# Substitutions in an antibody Fv against a Bacteroides T9SS type A sorting domain-containing protein

Target sequence (residues unprefixed): MYLSPNPTKGYCCIEGTDSEKIRDVKIFNLSGKIEREFFSNKFDISNMEKGIYLVQVSTENTRCSLKLVKE

Starting Fv (heavy chain H:, light chain L:, each numbered sequentially): VH: QVQLQESGPGLVKPSETLSLTCTVSGYSISGGALLGWIRQPPGKGLEWIGSIRSSGKTYYNPSLKTRVTISVDTSKNQFSLKLSSVTAADTAVYYCARGPDSPSPDDDDPNYLFSIWGQGTMVTVSS VL: QSALTQPPSASGSPGQSVTISCTGTSSNIGGNDYVSWYQQHPGKAPKLMIYEVSRRHSGVPDRFSGSKSGNTASLTVSGLQAEDEADYYCSSDTDDNTVVFGGGTKLTVL

Backbone model:
């Protein structure tokens, strides 16, 4: 499971898993606050500040955390 | 953990304005989630009152639209409900709730779902 | 005012399956996939179970499933358990940018 593109200017897609199995996607800033929550494997964060974010992807059976770089 | 907590007077007199605040913790409401108010009269079903996004875009139930104002205060991480000219029919449990963000930054469509709810607060309209 | 019609009650024995219907129009259920289902136990806030017709929210058991055909959405609870006894509400977005709820169905486990 990985994010593409990463770094991103806004658009991002979760790859390497079946999108039908994704239950939610949470994007955290470095202070641990949730900035965004999506119910989709595709999302656009163009309006977010540049920086490093943690993307938590929950599926029916797993929870994965991925680093996302916003340019 | 994301939590929502309703606050405000539990008793409101007829013809006055019902005013509630929802305090959000664990999530920045400037992030773009849909923030909503839903009510439930005792022993009855759920009724959507309205919603707001951090952009300030509002969506109101047409049956309440002339009496409802929903606003957001991102500096306090709060959003609020004002319902004017209340009657006994406005007696209900009032919930604040939050739905997921739109996948597109240009997509300002209303959300049909609320994934996180407050515990609710009972508001009684009585003399 | 509800645009979505649910039966007021439903029942089943433990281990059986129960289906709750939610009937709308082509302007809501029939016209898009913005259909959700909520479970509410007495004295508690509603809990999101299903969204986008058939997608289970995180932590919802796979014995809960959703579908639609035409203007009717359905929630099926299989392998019925005592804790499934609750009120169930369907919800949909309309083409008027509003959210509507069904009238609710009280599910009793016998």
């Amino acid at each position: 499971m990985y994010l593409s593109p990463n770094p991103t200017k806004g658009y991002c897609c979760i790859e390497g898993t079946d999108s039908e199995k994704i239950r939610d996607v949470k994007i955290f800033n470095l202070s641990g606050k949730i900035e965004r929550e999506f119910f989709s494997n595709k999302f656009d964060i163009s309006n977010m500040e540049k920086g490093i974010y943690l993307v938590q992807v929950s599926t029916e059976n797993t929870r994965c955390s991925l680093k996302l770089v916003k340019e | 953990q994301v939590q929502l907590q309703e606050s405000g007077p539990g008793l409101v007199k007829p013809s006055e304005t019902l005013s509630l605040t929802c305090t959000v913790s664990g999530y920045s409401i400037s992030g773009g989630a849909l923030l909503g108010w839903i009510r439930q009269p005792p022993g009855k079903g759920l009724e959507w009152i309205g919603s707001i996004r951090s952009s300030g875009k509002t969506y109101y139930n047409p049956s309440l639209k002339t009496r409802v104002t929903i606003s957001v205060d991102t500096s306090k991480n709060q959003f609020s409900l004002k319902l004017s000219s209340v009657t006994a029919a406005d007696t209900a449990v009032y919930y604040c709730a939050r739905g997921p963000d739109s996948p597109s930054p240009d997509d300002d469509d209303p959300n049909y779902l609320f994934s996180i709810w407050g515990q609710g607060t009972m508001v009684t309209v009585s003399s | 005012q509800s645009a979505l019609t649910q039966p007021p009650s439903a029942s089943g024995s433990p281990g059986q399956s129960v289906t709750i219907s939610c009937t709308g129009t082509s302007s809501n259920i029939g016209g898009n996939d913005y259909v959700s289902w909520y479970q509410q136990h007495p004295g508690k806030a509603p809990k999101l179970m299903i969204y986008e017709v058939s997608r289970r929210h995180s932590g919802v058991p796979d014995r809960f499933s959703g579908s639609k055909s035409g203007n009717t959405a359905s929630l099926t609870v299989s392998g019925l358990q005592a804790e499934d006894e609750a009120d169930y509400y369907c919800s949909s977005d309309t083409d008027d940018n509003t959210v509507v709820f069904g009238g609710g169905t009280k599910l009793t486990v016998l």

All structures and effects described here are computed predictions, and none has been measured.

## L:Arg56Asp

In CDR-L2, L:Arg56 forms a salt bridge with Glu60 and a backbone hydrogen bond to the like-charged Arg23. Here aspartate is predicted to keep binding steady, so the starting Fv remains the reference, the best design so far. The new side chain pairs with Arg23, apparently trading one salt bridge for another.

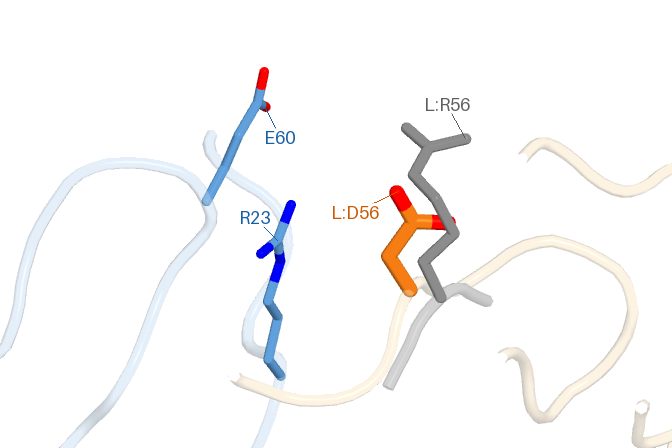
L:Arg56Asp beside Arg23 and Glu60, with the old side chain gray, the new one orange and target residues blue. Dashes in these pictures mark polar contacts in a single prediction; only those that persist from model to model count as bonds in the text.

## H:Gly31Arg

The backbone of H:Gly31, in CDR-H1, hydrogen-bonds to Arg36. The binder with arginine is predicted to match the reference. It keeps that bond, rests against Arg36 and adds a salt bridge with Glu35, gains perhaps offset by the cost of ordering a flexible side chain.

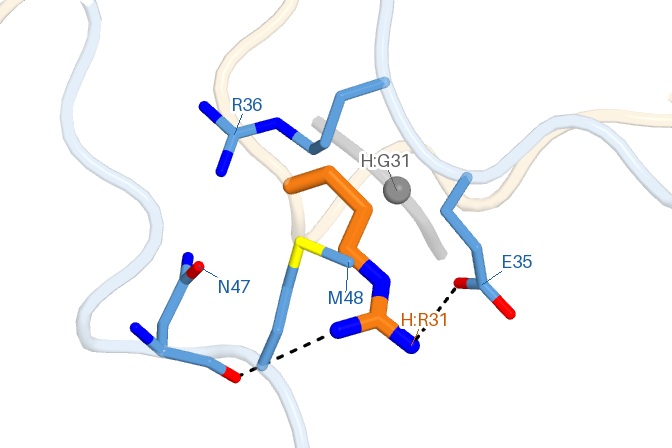
H:Gly31Arg with Glu35, Arg36, Asn47 and Met48.

## H:Pro105Ser

H:Pro105, in CDR-H3, lies against Asp44. For this binder, serine is modelled as binding-neutral. It only grazes Asp44, which suggests that the proline contact contributes little.

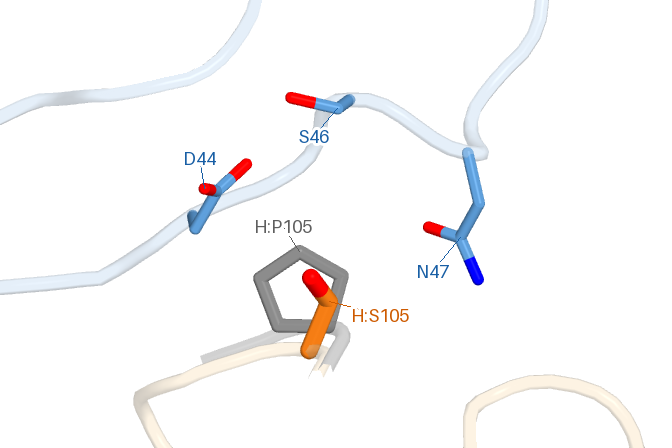
H:Pro105Ser near Asp44, Ser46 and Asn47.

## H:Asp101Glu

H:Asp101, in CDR-H3, lies along Arg36, Glu37 and Phe38, pairing with Arg36 and hydrogen-bonding to the Glu37 backbone. The verdict on glutamate is far poorer predicted binding. No reliable bound arrangement emerges, so its contacts are unknown. Since the charge is unchanged, the extra methylene probably spoils a close geometric fit.

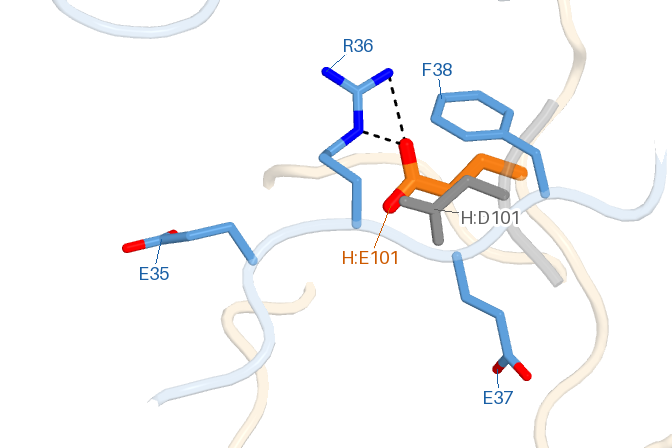
H:Asp101Glu with Glu35, Arg36, Glu37 and Phe38.

## H:Ser30Asp

H:Ser30, in CDR-H1, has no consistent contact with the target. After substitution by aspartate, the binder is expected to gain affinity, and this design becomes the reference. H:Asp30 forms a salt bridge with Arg36, which gives up its bridge to H:Asp101 and its hydrogen bond to H:Gly31. Position H:30 may be the better place from which to meet this positive charge.

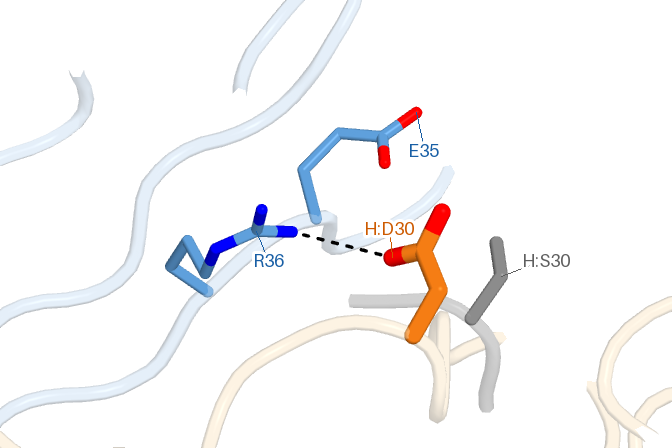
H:Ser30Asp beside Glu35 and Arg36.

## L:Ser58Thr

L:Ser58, in CDR-L2, only brushes the target's Arg23, Asp24 and Ser58. Here threonine raises predicted binding and is carried forward. It packs against Arg23, and a backbone hydrogen bond from L:Arg56 to Arg23, lost in the previous design, returns. The added methyl group plausibly helps to seat the long target side chain.

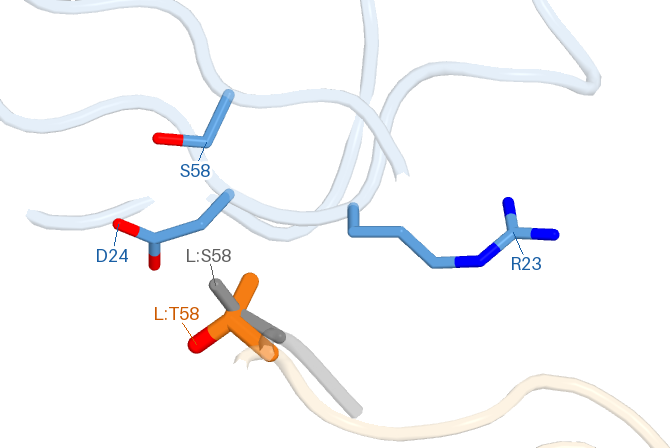
L:Ser58Thr with the target's Arg23, Asp24 and Ser58.

## H:Ser28Met

H:Ser28, in CDR-H1, shares a main-chain hydrogen bond with Ile34 and both touches and hydrogen-bonds to Glu35. The binder with methionine is computed to equal the reference, which is retained. Methionine keeps the main-chain bond and lies against Lys33 and Glu35. This packing may compensate for losing the Glu35 hydrogen bond and the bridge from H:Asp30 to Arg36.

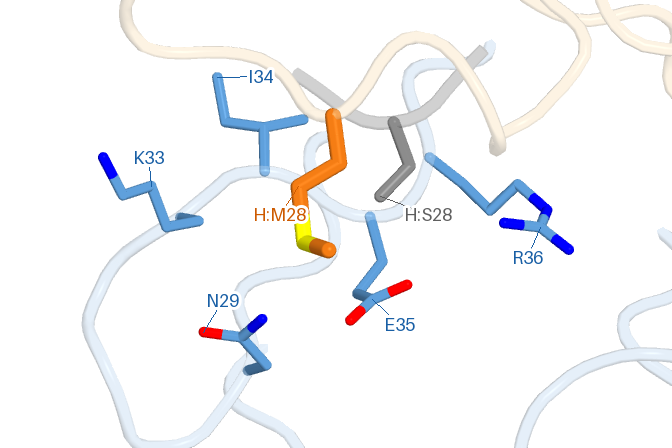
H:Ser28Met near Lys33, Ile34, Glu35 and Arg36.

## L:Tyr51Gly

The framework residue L:Tyr51 packs against Phe39 and hydrogen-bonds to the Arg23 backbone. For this binder, glycine is predicted to hinder binding. The position loses steady contact with the target, and some CDR-H1 interactions also disappear. L:Arg55 takes up contacts with Phe39 and the Arg23 backbone but seems an inadequate substitute for tyrosine.

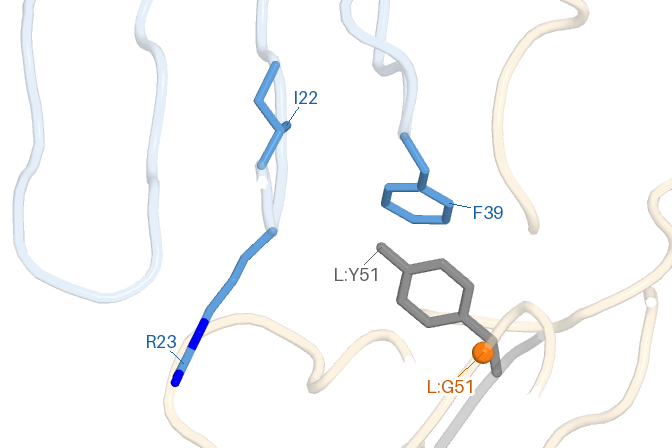
L:Tyr51Gly with Ile22, Arg23 and Phe39.

## H:Pro103Asp

H:Pro103, in CDR-H3, makes a main-chain hydrogen bond with Asp44. The net result of aspartate is poorer predicted binding. It touches Phe38, but the bond to Asp44 disappears, as does the packing of H:Pro105 there. The loop may need proline's rigidity, and Asp44 may repel the new carboxylate.

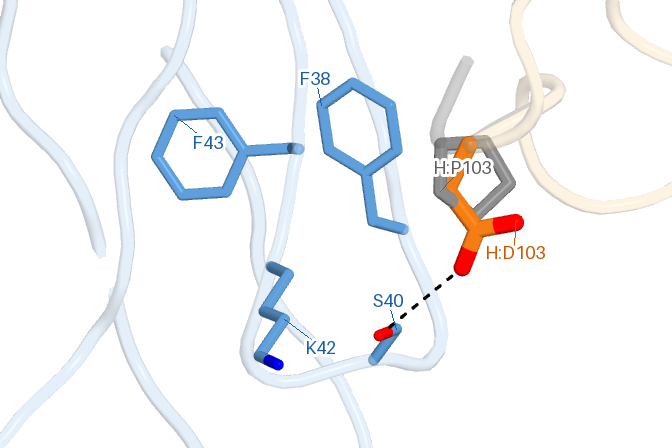
H:Pro103Asp among Phe38, Ser40, Lys42 and Phe43.

## H:Leu34Phe

H:Leu34, in CDR-H1, makes no persistent target contact. After substitution by phenylalanine, the binder is expected to gain affinity, and the design becomes the reference. The ring has no stable target contact either, although L:Arg56 now packs against Glu60. The contacts do not explain the gain; better support of the binding loops is one possibility.

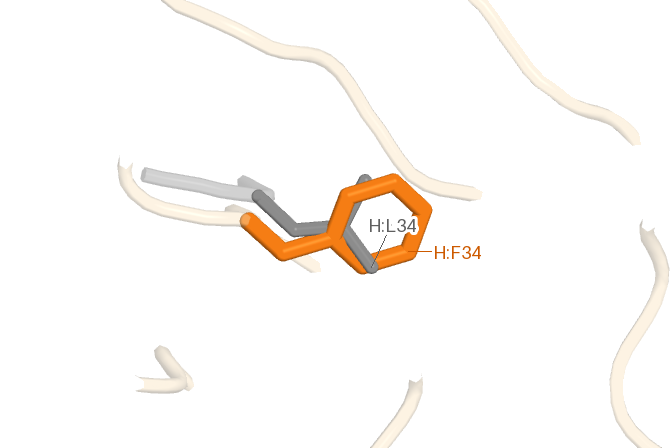
H:Leu34Phe, with no target residue near enough to draw.

## H:Pro100Gly

H:Pro100, in CDR-H3, sits against Phe38 and Phe39. Here glycine sharply lowers predicted binding. It merely skims Glu37 and Phe39, and the neighbouring H:Asp101 stops packing against Glu37. Removing the ring probably costs both nonpolar contact and loop rigidity.

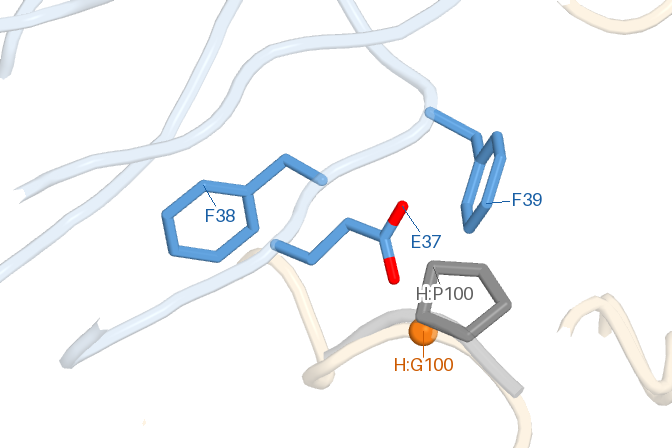
H:Pro100Gly beside Glu37, Phe38 and Phe39.

## H:Ser28Asp

In the reference, H:Ser28 still hydrogen-bonds to Glu35 and the Ile34 backbone. The binder with aspartate is predicted to underperform the reference. It gains a salt bridge with Lys33 but loses both hydrogen bonds and the bridge from H:Asp30 to Arg36. Unlike the tolerated, neutral methionine, aspartate may be repelled by Glu35 and so shift the loop.

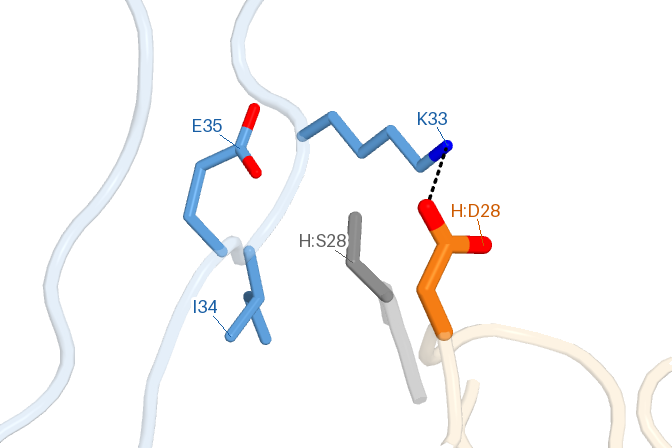
H:Ser28Asp with Lys33, Ile34 and Glu35.

## H:Arg98Tyr

At the base of CDR-H3, H:Arg98 forms a salt bridge with Glu37. For this binder, tyrosine is predicted to hinder binding severely. It touches and hydrogen-bonds to Glu37, while H:Asp101 loses a hydrogen bond to the Glu37 backbone and replaces H:Asp30 as the partner of Arg36. The likely causes are the missing positive charge and a bulky ring that disturbs nearby interactions.

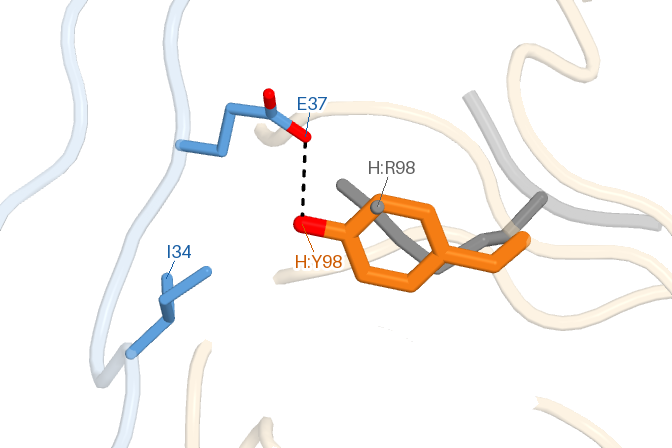
H:Arg98Tyr near Ile34 and Glu37.

## L:Tyr51Phe

L:Tyr51 now packs against both Arg23 and Phe39 while hydrogen-bonding to the Arg23 backbone. The verdict on phenylalanine is poorer predicted binding. The ring keeps the Phe39 contact but loses those with Arg23, and L:Arg55 loses a salt bridge with Glu20. Together with the glycine result, this suggests that the hydroxyl matters and the ring alone is insufficient.

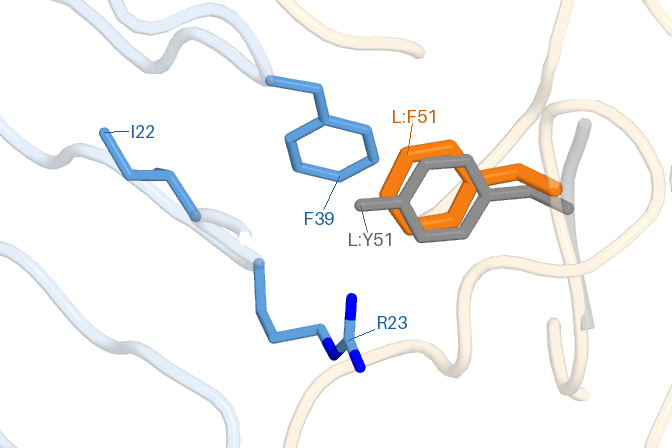
L:Tyr51Phe with Ile22, Arg23 and Phe39.

## H:Tyr27Leu

H:Tyr27, in CDR-H1, rests on Ile34 and Arg36. After substitution by leucine, the binder is expected to gain affinity over the reference, which it replaces. Leucine keeps both contacts and adds Glu35, although H:Gly26 and H:Ser28 lose their main-chain bonds to Ile34 and H:Ser28 loses its bond to Glu35. The smaller, branched side chain may fit well enough to outweigh these losses.

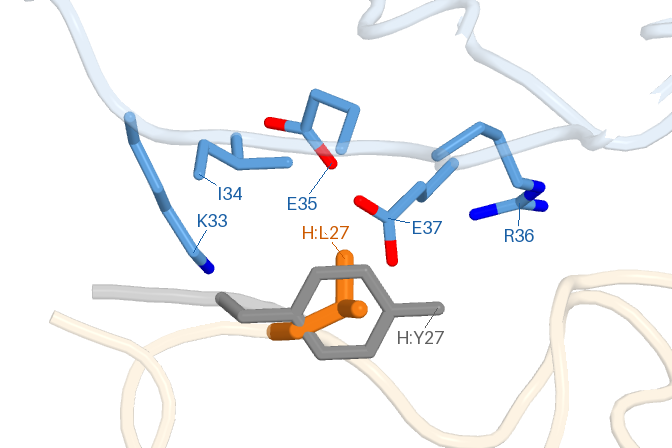
H:Tyr27Leu along the target segment from Lys33 to Glu37.

## H:Pro100Leu

H:Pro100 continues to lie against Phe38 and Phe39. Here leucine greatly lowers predicted binding. It touches both rings and Glu37, but H:Ser115 leaves Phe39, and H:Leu27 leaves Glu35 and Arg36. Since both a smaller and a larger residue fare badly, proline's shape and backbone constraint probably matter more than hydrophobicity alone.

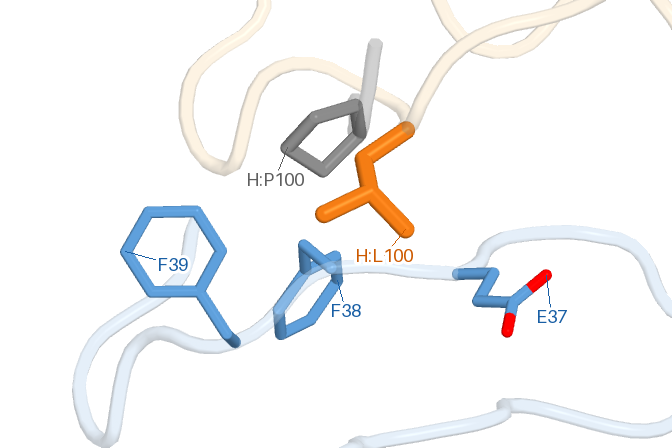
H:Pro100Leu beside Glu37, Phe38 and Phe39.

## H:Ser102Pro

H:Ser102, in CDR-H3, has only a glancing contact with Phe38. The binder with proline is predicted to match the reference, and the substitution is not retained. Proline makes the same marginal contact, suggesting that this side chain contributes little. Elsewhere, the CDR-H1 main-chain bonds to Ile34 return while L:Tyr51 loses its bond to Arg23, changes that may offset each other.

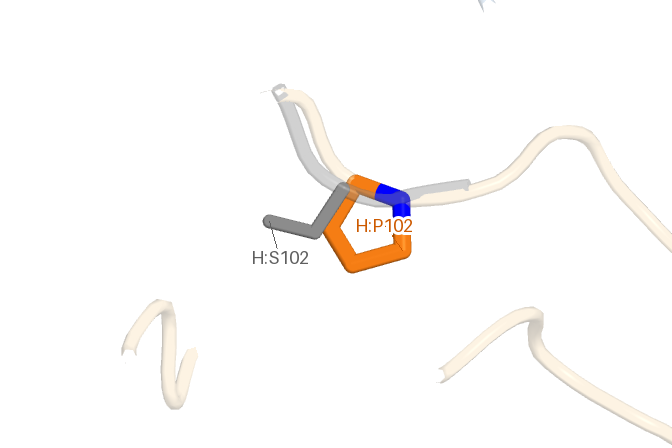
H:Ser102Pro, with no target residue within drawing distance.

## H:Tyr27Leu, H:Ser30Asp, H:Leu34Phe and L:Ser58Thr together

The best design carries these four substitutions. It is predicted to bind far better than the starting Fv, and its interface is modelled with confidence.

Final Fv: VH: QVQLQESGPGLVKPSETLSLTCTVSGLSIDGGAFLGWIRQPPGKGLEWIGSIRSSGKTYYNPSLKTRVTISVDTSKNQFSLKLSSVTAADTAVYYCARGPDSPSPDDDDPNYLFSIWGQGTMVTVSS VL: QSALTQPPSASGSPGQSVTISCTGTSSNIGGNDYVSWYQQHPGKAPKLMIYEVSRRHTGVPDRFSGSKSGNTASLTVSGLQAEDEADYYCSSDTDDNTVVFGGGTKLTVL

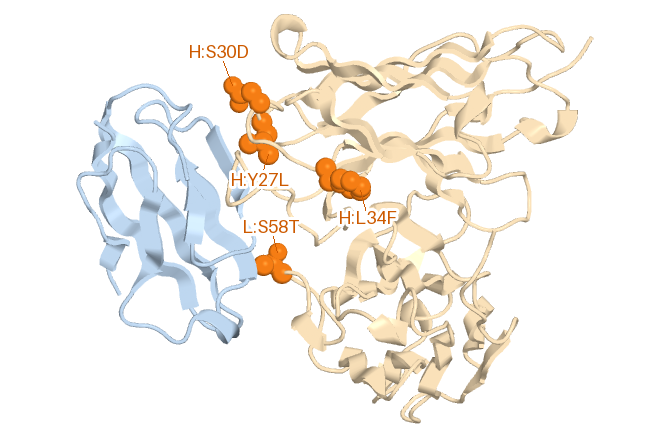
The final complex, with the target pale blue, the binder pale orange and the substituted side chains as orange spheres.

The predictions favor a binder that preserves the fit of CDR-H3 along the target's Glu35–Phe38 strand and the adjoining Phe39. This means proline at H:100 against the two phenylalanines, the short aspartate at H:101 along the Glu37 backbone, and proline at H:103 beside Asp44. Arginine is strongly preferred to tyrosine at H:98, although its salt bridge is not among the final design's contacts. Phe39 is further enclosed by H:Leu113, H:Ser115, L:His57 and L:Tyr51, the last of which appears to need its hydroxyl.

Around this core, the predictions favor leucine at H:27 against Ile34, Glu35 and Arg36, a carboxylate at H:30 facing Arg36, and threonine at L:58 against Arg23. Phenylalanine at H:34 seems to help indirectly. They disfavor lengthening H:Asp101, putting glycine or leucine at H:100, trimming L:Tyr51, and placing aspartate at H:28 or H:103, near the target's own acidic residues. A new salt bridge does not by itself ensure better predicted binding, as the substitutions at H:28, H:31 and L:56 show.